The target is an Arm DNA-binding domain-containing protein from Flavobacteriaceae.

Target sequence: MKTTQTFSVLFWLKQSSIKNGKAPLYARITVNGKRAELSLKRKVLVSEWDSNKSRLKGLGDEAKLLNEFLKQISADLFGVYQNLKRDGKLITSSIIKSRYLGEDDSRHALTDIIDYHNIHMKSR

Starting minibinder: MSLLEIIKRFFEEDVPENISKFIEDQEKLIEAFKKTDDKEEKKQIILALINNIKQFKRMLKFAYEEFVKQVKEELKRELQ

A model of the two together, with the target as the first chain:
């Protein structure tokens, strides 16, 4: 290890976008003090969110499921960080975000499948 | 990154950025509160205002802990 490396993930609600009591859920990826924000494509009741612990309150099934989802995301993001570190590659919060999202081939493949389906159904 | 650069970034960039973001979000929520006449919506906005204060505290604590970690790691490197 040649340089100082810090990595963390913080889950948060974009409270200013509250609508019908729900706010969008994000992950903040921080590497060496630099941040990238990742939408989790979920909306969470502000009343059920524990802002002090960055998780849903309570022991109900919905809370357990979301909180396990957050744990899995954190583990996956850390896995990307560790792979980059092992391979001696440049590590930034933006690169970790991009790798986690699979922005190269995986994103294009899903989009291509959707586009193919739409074209095939419309113009036989 | 040098120890001085780590300290400067935290106090001159991180903290001010978190403060500015918090103020911007609170301003948006206050404006939304003023624009609605619906009692239930007003209640939800008040809850969001309060939770955003708690979230701001947690974001600053998280940034501080990352800062301390960076300082510790840099000091360890300099002692080697």
């Amino acid at each position: 290890m040649k340089t100082t490396q810090t990595f963390s993930v913080l889950f948060w609600l974009k409270q200013s976008s509250i609508k019908n009591g729900k706010a969008p859920l994000y992950a903040r990826i921080t590497v060496n003090g630099k941040r990238a924000e990742l939408s989790l494509k979920r909306k969470v009741l502000v009343s059920e969110w524990d802002s002090n612990k960055s998780r849903l309150k309570g022991l109900g099934d919905e809370a357990k499921l979301l909180n396990e989802f957050l744990k899995q995301i954190s583990a996956d993001l850390f896995g990307v960080y560790q792979n980059l570190k092992r391979d001696g590659k440049l590590i930034t919060s933006s690169i970790i975000k991009s790798r986690y999202l699979g922005e190269d081939d995986s994103r294009h493949a899903l989009t291509d499948i959707i586009d193919y389906h739409n074209i095939h159904m419309k113009s036989r | 990154m040098s120890l001085l650069e780590i300290i400067k970034r935290f106090f001159e960039e991180d903290v001010p950025e978190n403060i500015s973001k918090f103020i911007e979000d609170q301003e948006k929520l206050i404006e939304a509160f003023k624009k609605t006449d619906d009692k239930e919506e007003k209640k939800q906005i008040i809850l969001a205002l309060i939770n955003n204060i708690k979230q701001f505290k947690r974001m600053l604590k998280f940034a501080y802990e990352e800062f301390v970690k960076q300082v510790k790691e840099e000091l360890k490197r300099e002692l080697q």

All structures and binding effects here are computed rather than measured, so any of them may be mistaken.

Q: What do Arg9Asn and Glu74Gln do to the starting binder, our first template?

A: They are predicted to be tolerated, with little net change. In the binder's first helix, Arg9 hydrogen-bonds to the backbone of target Asn32, while the shorter Asn9 bonds to target Lys34 instead. In the second helix, position 74 loses its bond to target Thr4, but binder Gln70 gains one to the Asn32 backbone. Gains may offset losses, and the template stays.

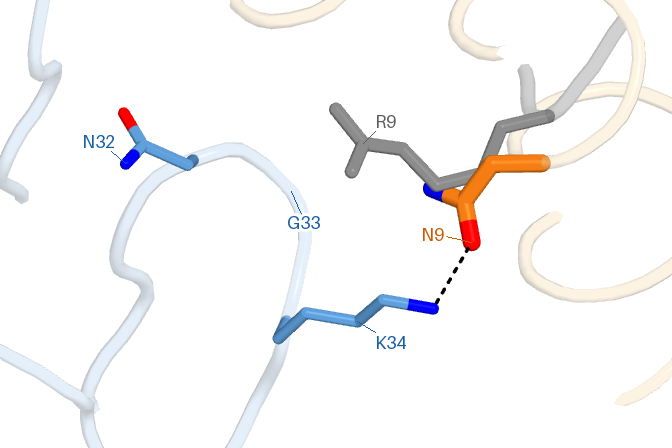
Arg9Asn near target Asn32, Gly33 and Lys34, with the old side chain gray, the new one orange and target residues blue. The close-ups each come from a single predicted structure, whose polar contacts are dashed; the text counts only contacts that most of the models share.

Q: How does the binder fare with Asp14Glu, Leu47Phe and Gln55Met?

A: This mutant is strongly disfavored by the calculation and cannot be placed reliably on the target. In the template, Asp14 forms a salt bridge with target Arg35, and Leu47 rests against target Val46 and Ser47. Gln55 lies on target Trp12 and hydrogen-bonds to the Leu13 backbone. Methionine cannot donate that bond, though any of the swaps could be responsible.

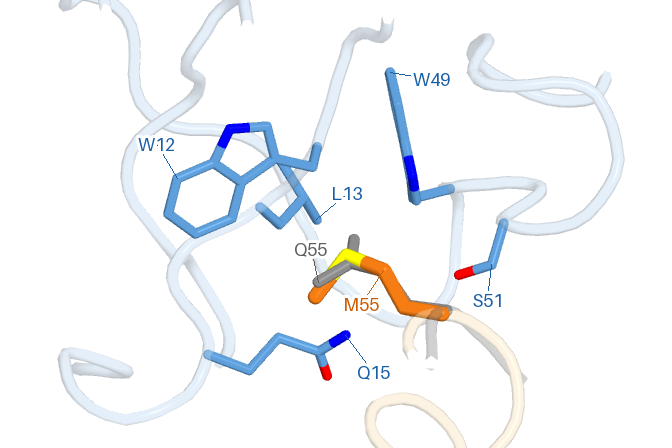
Gln55Met with target Trp12, Leu13, Gln15, Trp49 and Ser51.

Q: What about Phe62Ala with Glu66Thr?

A: The pair comes out behind in the prediction. Binder Phe62 covers target strand residues Ser8, Val9 and Leu10, whereas alanine only grazes Leu10. Thr66 sits against target Thr6 without the hydrogen bond Glu66 makes to target Ser8. Binder Gln70 trades packing on target Asn32 for a bond to its backbone. Thinner coverage of the strand is a plausible cost.

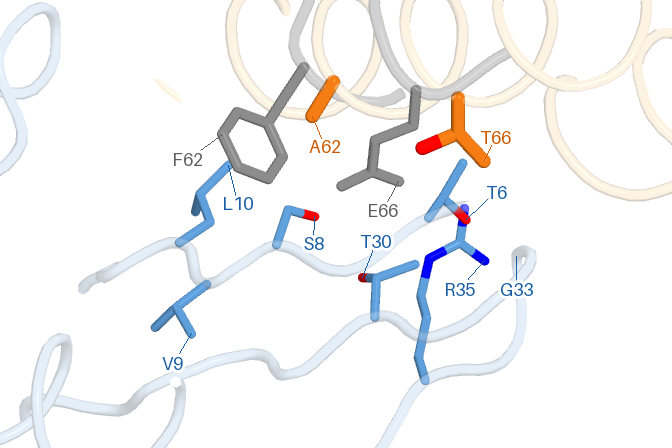
Phe62Ala and Glu66Thr beside target Thr6, Ser8, Val9 and Leu10.

Q: What happens with Arg9Phe, Glu66Gln and Glu73Asp?

A: Together they are predicted to be severely damaging, leaving the binder's position uncertain. A phenylalanine side chain cannot reproduce Arg9's bond to target Asn32. Glutamine removes the charge from the group that bonds to target Ser8, and aspartate shortens the one lying on target Thr4. Their separate effects are unknown.

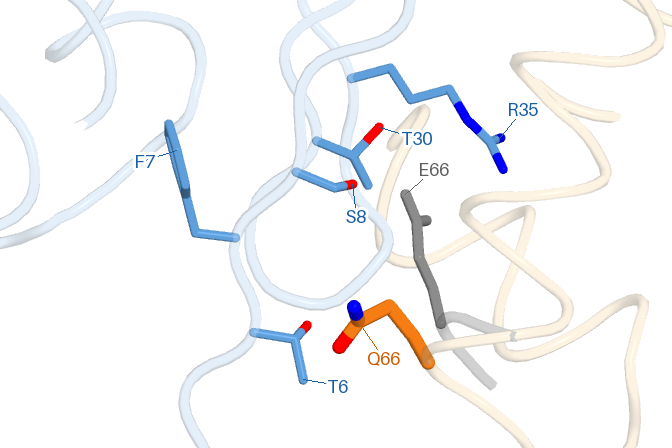
Glu66Gln, laid onto the template's pose, near target Thr6, Ser8 and Arg35.

Q: And Leu29Glu plus Glu66Lys?

A: The combination is computed to be highly unfavorable, with no dependable binding arrangement. Binder Leu29 normally leans on target loop residues Gln15 and Ser16, where a carboxylate might be costly to shield from water. Lys66 reverses the charge of target Ser8's partner, in the neighborhood of positive target Arg35. Either could hurt.

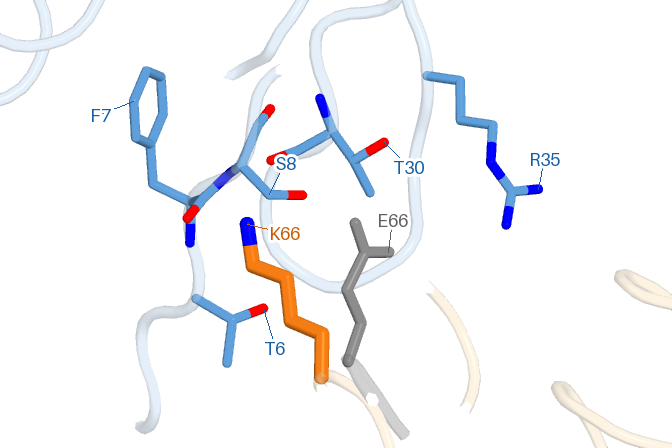
Glu66Lys, overlaid on the template's pose, with target Ser8, Thr30 and Arg35.

Q: Where do Asp14Glu, Leu47Ile and Arg58Asn leave the binder?

A: They come out about level in the prediction, so the template is unchanged. Glu14 only brushes target Gly33 and Arg35, giving up the salt bridge, and Ile47 keeps target Val46 but not Ser47. Binder Arg58 spans target Leu10, Asn52, Lys53 and Ser54, hydrogen-bonding to Ser54 and the Asn52 backbone. Asn58 retains just the Asn52 packing and the Ser54 bond, which may be the parts that matter most.

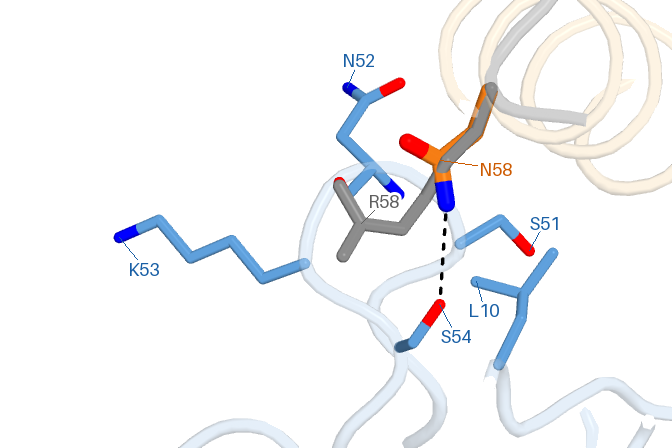
Arg58Asn beside target Leu10, Asn52, Lys53 and Ser54.

Q: What is the effect of Arg9Tyr, Asp25Thr and Glu73Tyr?

A: The calculation heavily disfavors this mutant and finds no trustworthy placement for it. Rings replace flexible, charged side chains facing target Asn32 and Thr4, while threonine replaces the carboxylate that hydrogen-bonds to target Ser16. Both mutants with an aromatic residue 9 so far have fared badly, but each carries other swaps.

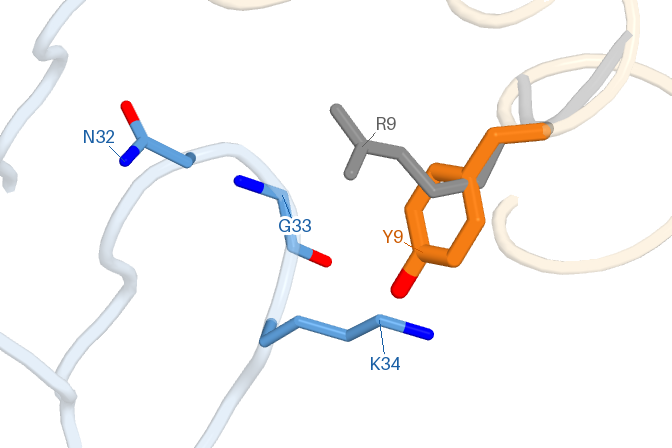
Arg9Tyr, set onto the template's pose, near target Asn32, Gly33 and Lys34.

Q: How do Glu66Asp and Glu74Asn work out?

A: They are predicted to be advantageous, and this mutant becomes the template. Where Glu66 bonds to target Ser8, Asp66 bonds to target Thr6 and the Gly33 backbone. Asn74 gives up the bond to target Thr4 and hardly reaches it, and binder Phe62 slips off target Val9. The shorter acid may help by linking a target strand to a nearby loop, although neither swap is tested alone.

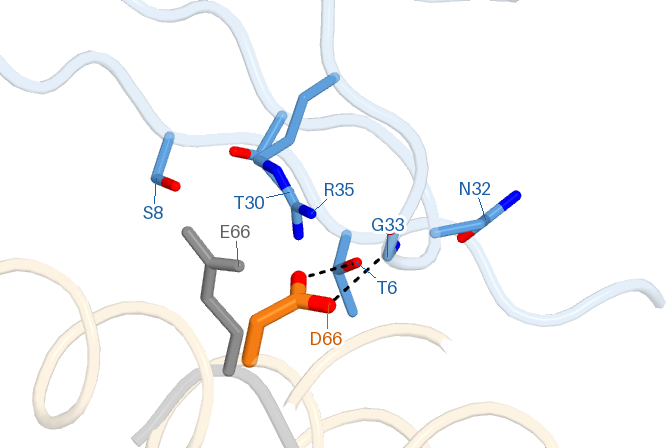
Glu66Asp among target Thr6, Ser8, Asn32 and Gly33.

Q: What comes of Ala48Leu and Arg77Lys?

A: This mutant falls far behind the new template in the prediction, and its docking is unresolved. Binder Ala48 sits against target Ile18, where leucine might be too bulky. Arg77 rests on target Lys2, and lysine preserves its positive charge. Crowding at 48 is a reasonable guess, but no more than that.

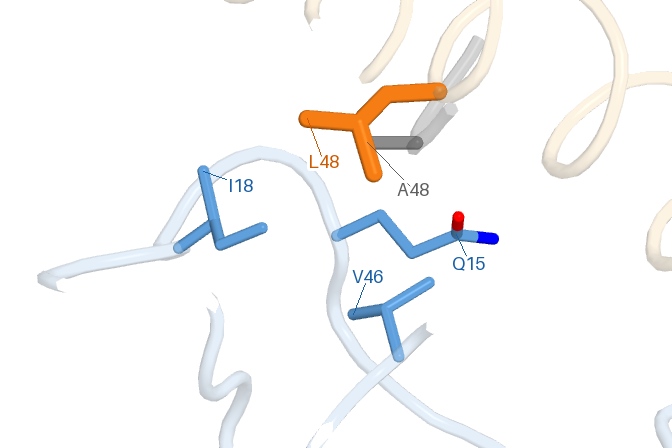
Ala48Leu near target Gln15, Ile18 and Val46.

Q: How about Asp25Glu, Lys54Asn and Met59Ser?

A: The set is computed to be very unfavorable. Glu25 keeps the bond to target Ser16, and binder Asn54 and Asn51 both gain bonds to target Ser51. However, Ser59 offers only a hydrogen bond to target Arg28, where methionine packs across Leu10, Trp12 and Arg28. The binder also loses Asp14's salt bridge to target Arg35 and Asn18's bond to Arg28. New polar contacts seem a poor exchange for these and the hydrophobic cover.

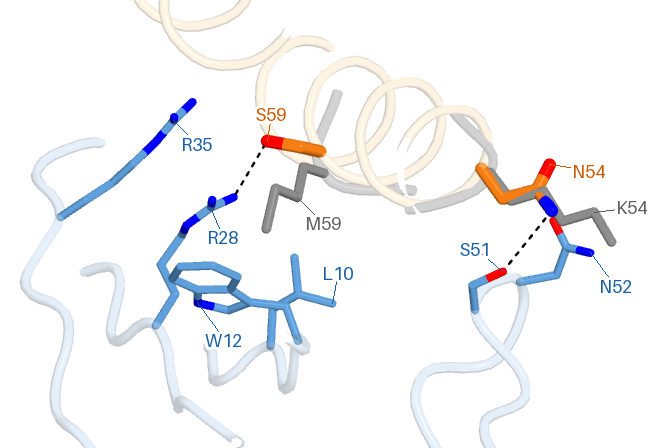
Met59Ser and Lys54Asn with target Leu10, Trp12, Arg28, Ser51 and Asn52.

Q: What if Asp25Glu is paired with Arg9Ser?

A: The pairing is predicted to be very damaging, and no reliable complex emerges. Serine is probably too short for Arg9's bond to target Asn32, though it removes a positive charge near target Lys34. Glu25 lengthens the acid facing target Ser16. With Asn9 tolerated earlier, losing arginine is not a sufficient explanation.

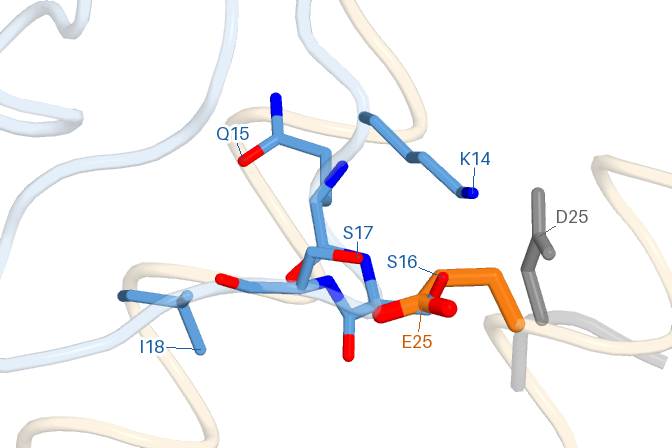
Asp25Glu, superimposed on the template's pose, beside target Lys14, Gln15 and Ser16.

Q: What do Arg58Leu and Asp66Ala do?

A: They are sharply disfavored by the calculation, which cannot settle where the binder sits. Neither new side chain can hydrogen-bond. Position 58 therefore cannot keep its bonds to target Asn52 and Ser54, nor position 66 its bonds to target Thr6 and Gly33. Removing polar anchors at both sites may be too much.

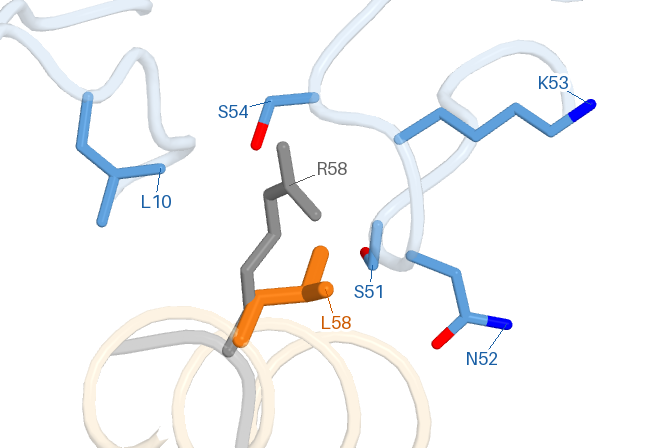
Arg58Leu, laid onto the template's pose, near target Leu10, Asn52, Lys53 and Ser54.

Q: How does the binder respond to Gln44Met and Met59Lys?

A: It comes out well behind in the prediction. Met44 still touches target Gly21 but loses glutamine's bond to that backbone. Lys59 covers target Leu10, Trp12 and Arg28 as methionine does, yet brings a positive charge close to Arg28. Repulsion on a partly hydrophobic surface could explain why similar packing is not enough.

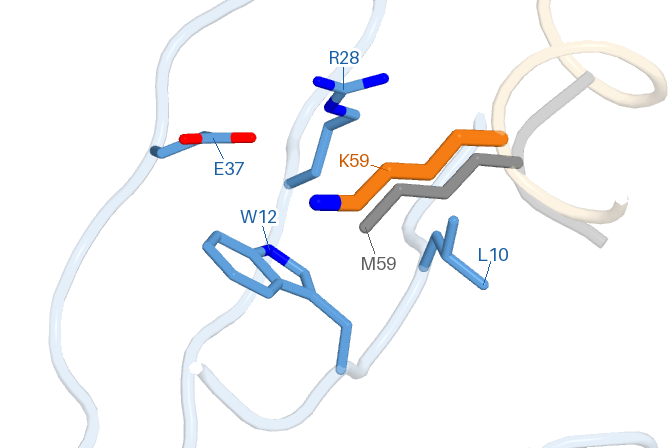
Met59Lys against target Leu10, Trp12, Arg28 and Glu37.

Q: What about Asp14Glu with Leu47Gln?

A: These swaps are computed to be markedly unfavorable. Glu14 keeps the salt bridge to target Arg35 this time, but Gln47 scarcely meets target Val46 and Ser47, and binder Arg58 loses contact with target Lys53. Since Glu14 was tolerated alongside Ile47 on the earlier template, suspicion falls on the lost hydrophobic packing at 47.

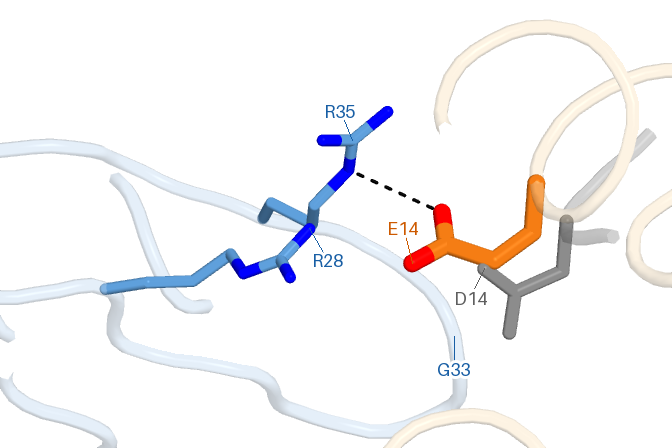
Asp14Glu near target Arg28, Gly33 and Arg35.

Q: What follows from Asn51Asp, Arg58Leu and Met59Phe?

A: The prediction puts this mutant far behind, without a credible binding position. Binder Asn51 hydrogen-bonds to the backbone of target Val46, and aspartate cannot substitute if that bond needs a donor. Leu58 again cannot bond to target Asn52 or Ser54. Phe59 puts a rigid ring where flexible methionine fits over target Leu10, Trp12 and Arg28. The cost cannot be divided among them.

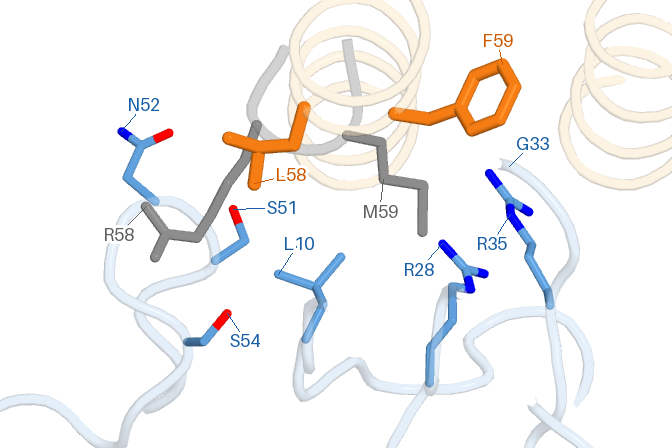
Arg58Leu and Met59Phe with target Leu10, Arg28, Asn52 and Ser54.

Q: How do Leu3Glu, Lys21Gln and Asp25Glu fare?

A: This mutant is favored by the calculation and takes over as the template. Binder Lys21 forms a salt bridge with target Glu37 but sits near the like charge of target Arg28. Neutral Gln21 gives up the bridge and hydrogen-bonds to Arg28. Glu25 keeps the Ser16 contacts and adds bonds to the backbone of target Gln15 and Ser16. Residue 3 has no lasting target contact either way. Relieved repulsion and longer reach may both help, though Glu25 also appears in mutants that fared badly.

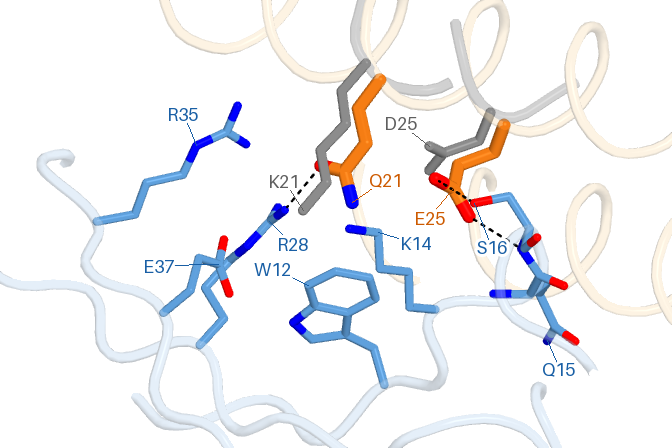
Lys21Gln and Asp25Glu with target Gln15, Ser16, Arg28 and Glu37.

Q: What happens with Asn18Asp, Ala48Thr and Arg77Tyr?

A: They are predicted to be highly damaging. Asp18 replaces a hydrogen bond to target Arg28 with salt bridges to Arg28 and Arg35, and binder Asp14 gains one to target Lys34. Thr48 packs against target Gln15, and Tyr77 stays on target Lys2 without the like charge. Meanwhile, binder Glu17 loses its bridge to Arg35, and binder Glu25 and Leu29 lose contacts with Gln15. These mixed changes do not clearly explain so large a drop.

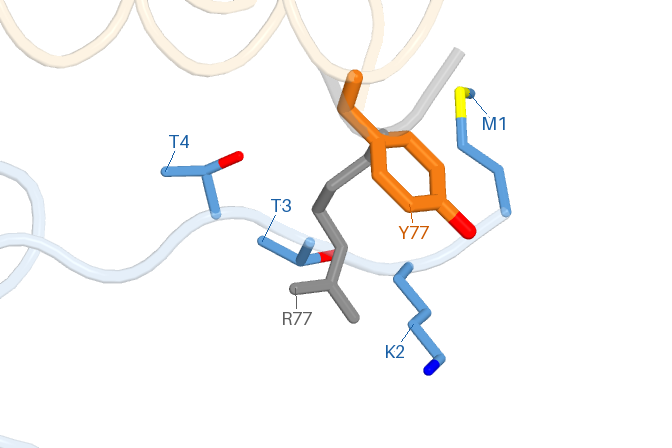
Arg77Tyr beside target Met1, Lys2, Thr3 and Thr4.

Q: And Arg9Lys, Glu25Leu and Leu47Tyr?

A: The calculation strongly disfavors them. Lys9 bonds to the backbone of target Gly33 instead of Asn32 and brings its charge near target Arg35. Leu25 touches target Gln15 but loses glutamate's hydrogen bonds to that loop. Tyr47 keeps target Ser47 but leaves Val46. Binder Asn51 also loses its Val46 bond, while binder Asn52 and Arg58 lose packing on target Gln15 and Ser54, respectively, suggesting a broad loosening.

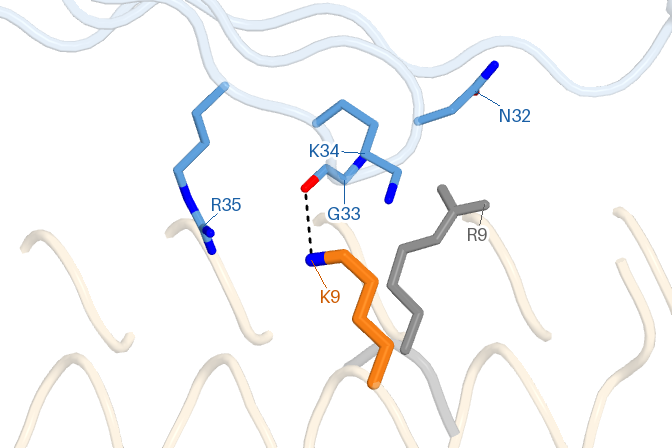
Arg9Lys near target Asn32, Gly33, Lys34 and Arg35.

The best design overall carries Leu3Glu, Lys21Gln, Asp25Glu, Glu66Asp and Glu74Asn. It comes out ahead of the start in the prediction, with a confidently modelled interface.

Final sequence: MSELEIIKRFFEEDVPENISQFIEEQEKLIEAFKKTDDKEEKKQIILALINNIKQFKRMLKFAYEDFVKQVKENLKRELQ

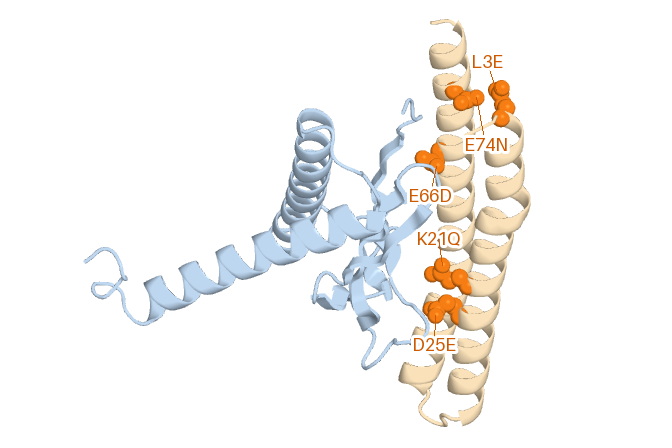
The final complex, with the target pale blue, the binder pale orange and side chains that differ from the start as orange spheres.

So what does this target want? With the caveat that swaps always came in groups, the predictions favor hydrophobic cover of target Leu10 and Trp12 by binder Met59 and Phe62, and leucine or isoleucine at 47 against target Val46. Around these, they favor hydrogen-bonding side chains: Gln55 for the target's Leu13 backbone, Asn51 for Val46, arginine or asparagine at 58 for Ser54, Asp66 for Thr6 and Gly33, and Glu25 for the Gln15–Ser16 loop.

Facing target Arg28, the preferred design uses neutral Asn18 and Gln21, while its Glu13 and Glu17 pair with target Lys34 and Arg35. The predictions argue against positive charge near Arg28, aromatic rings at binder positions 9 and 47, enlarging Ala48, shrinking Met59 or Phe62, and replacing polar anchors with hydrophobic side chains.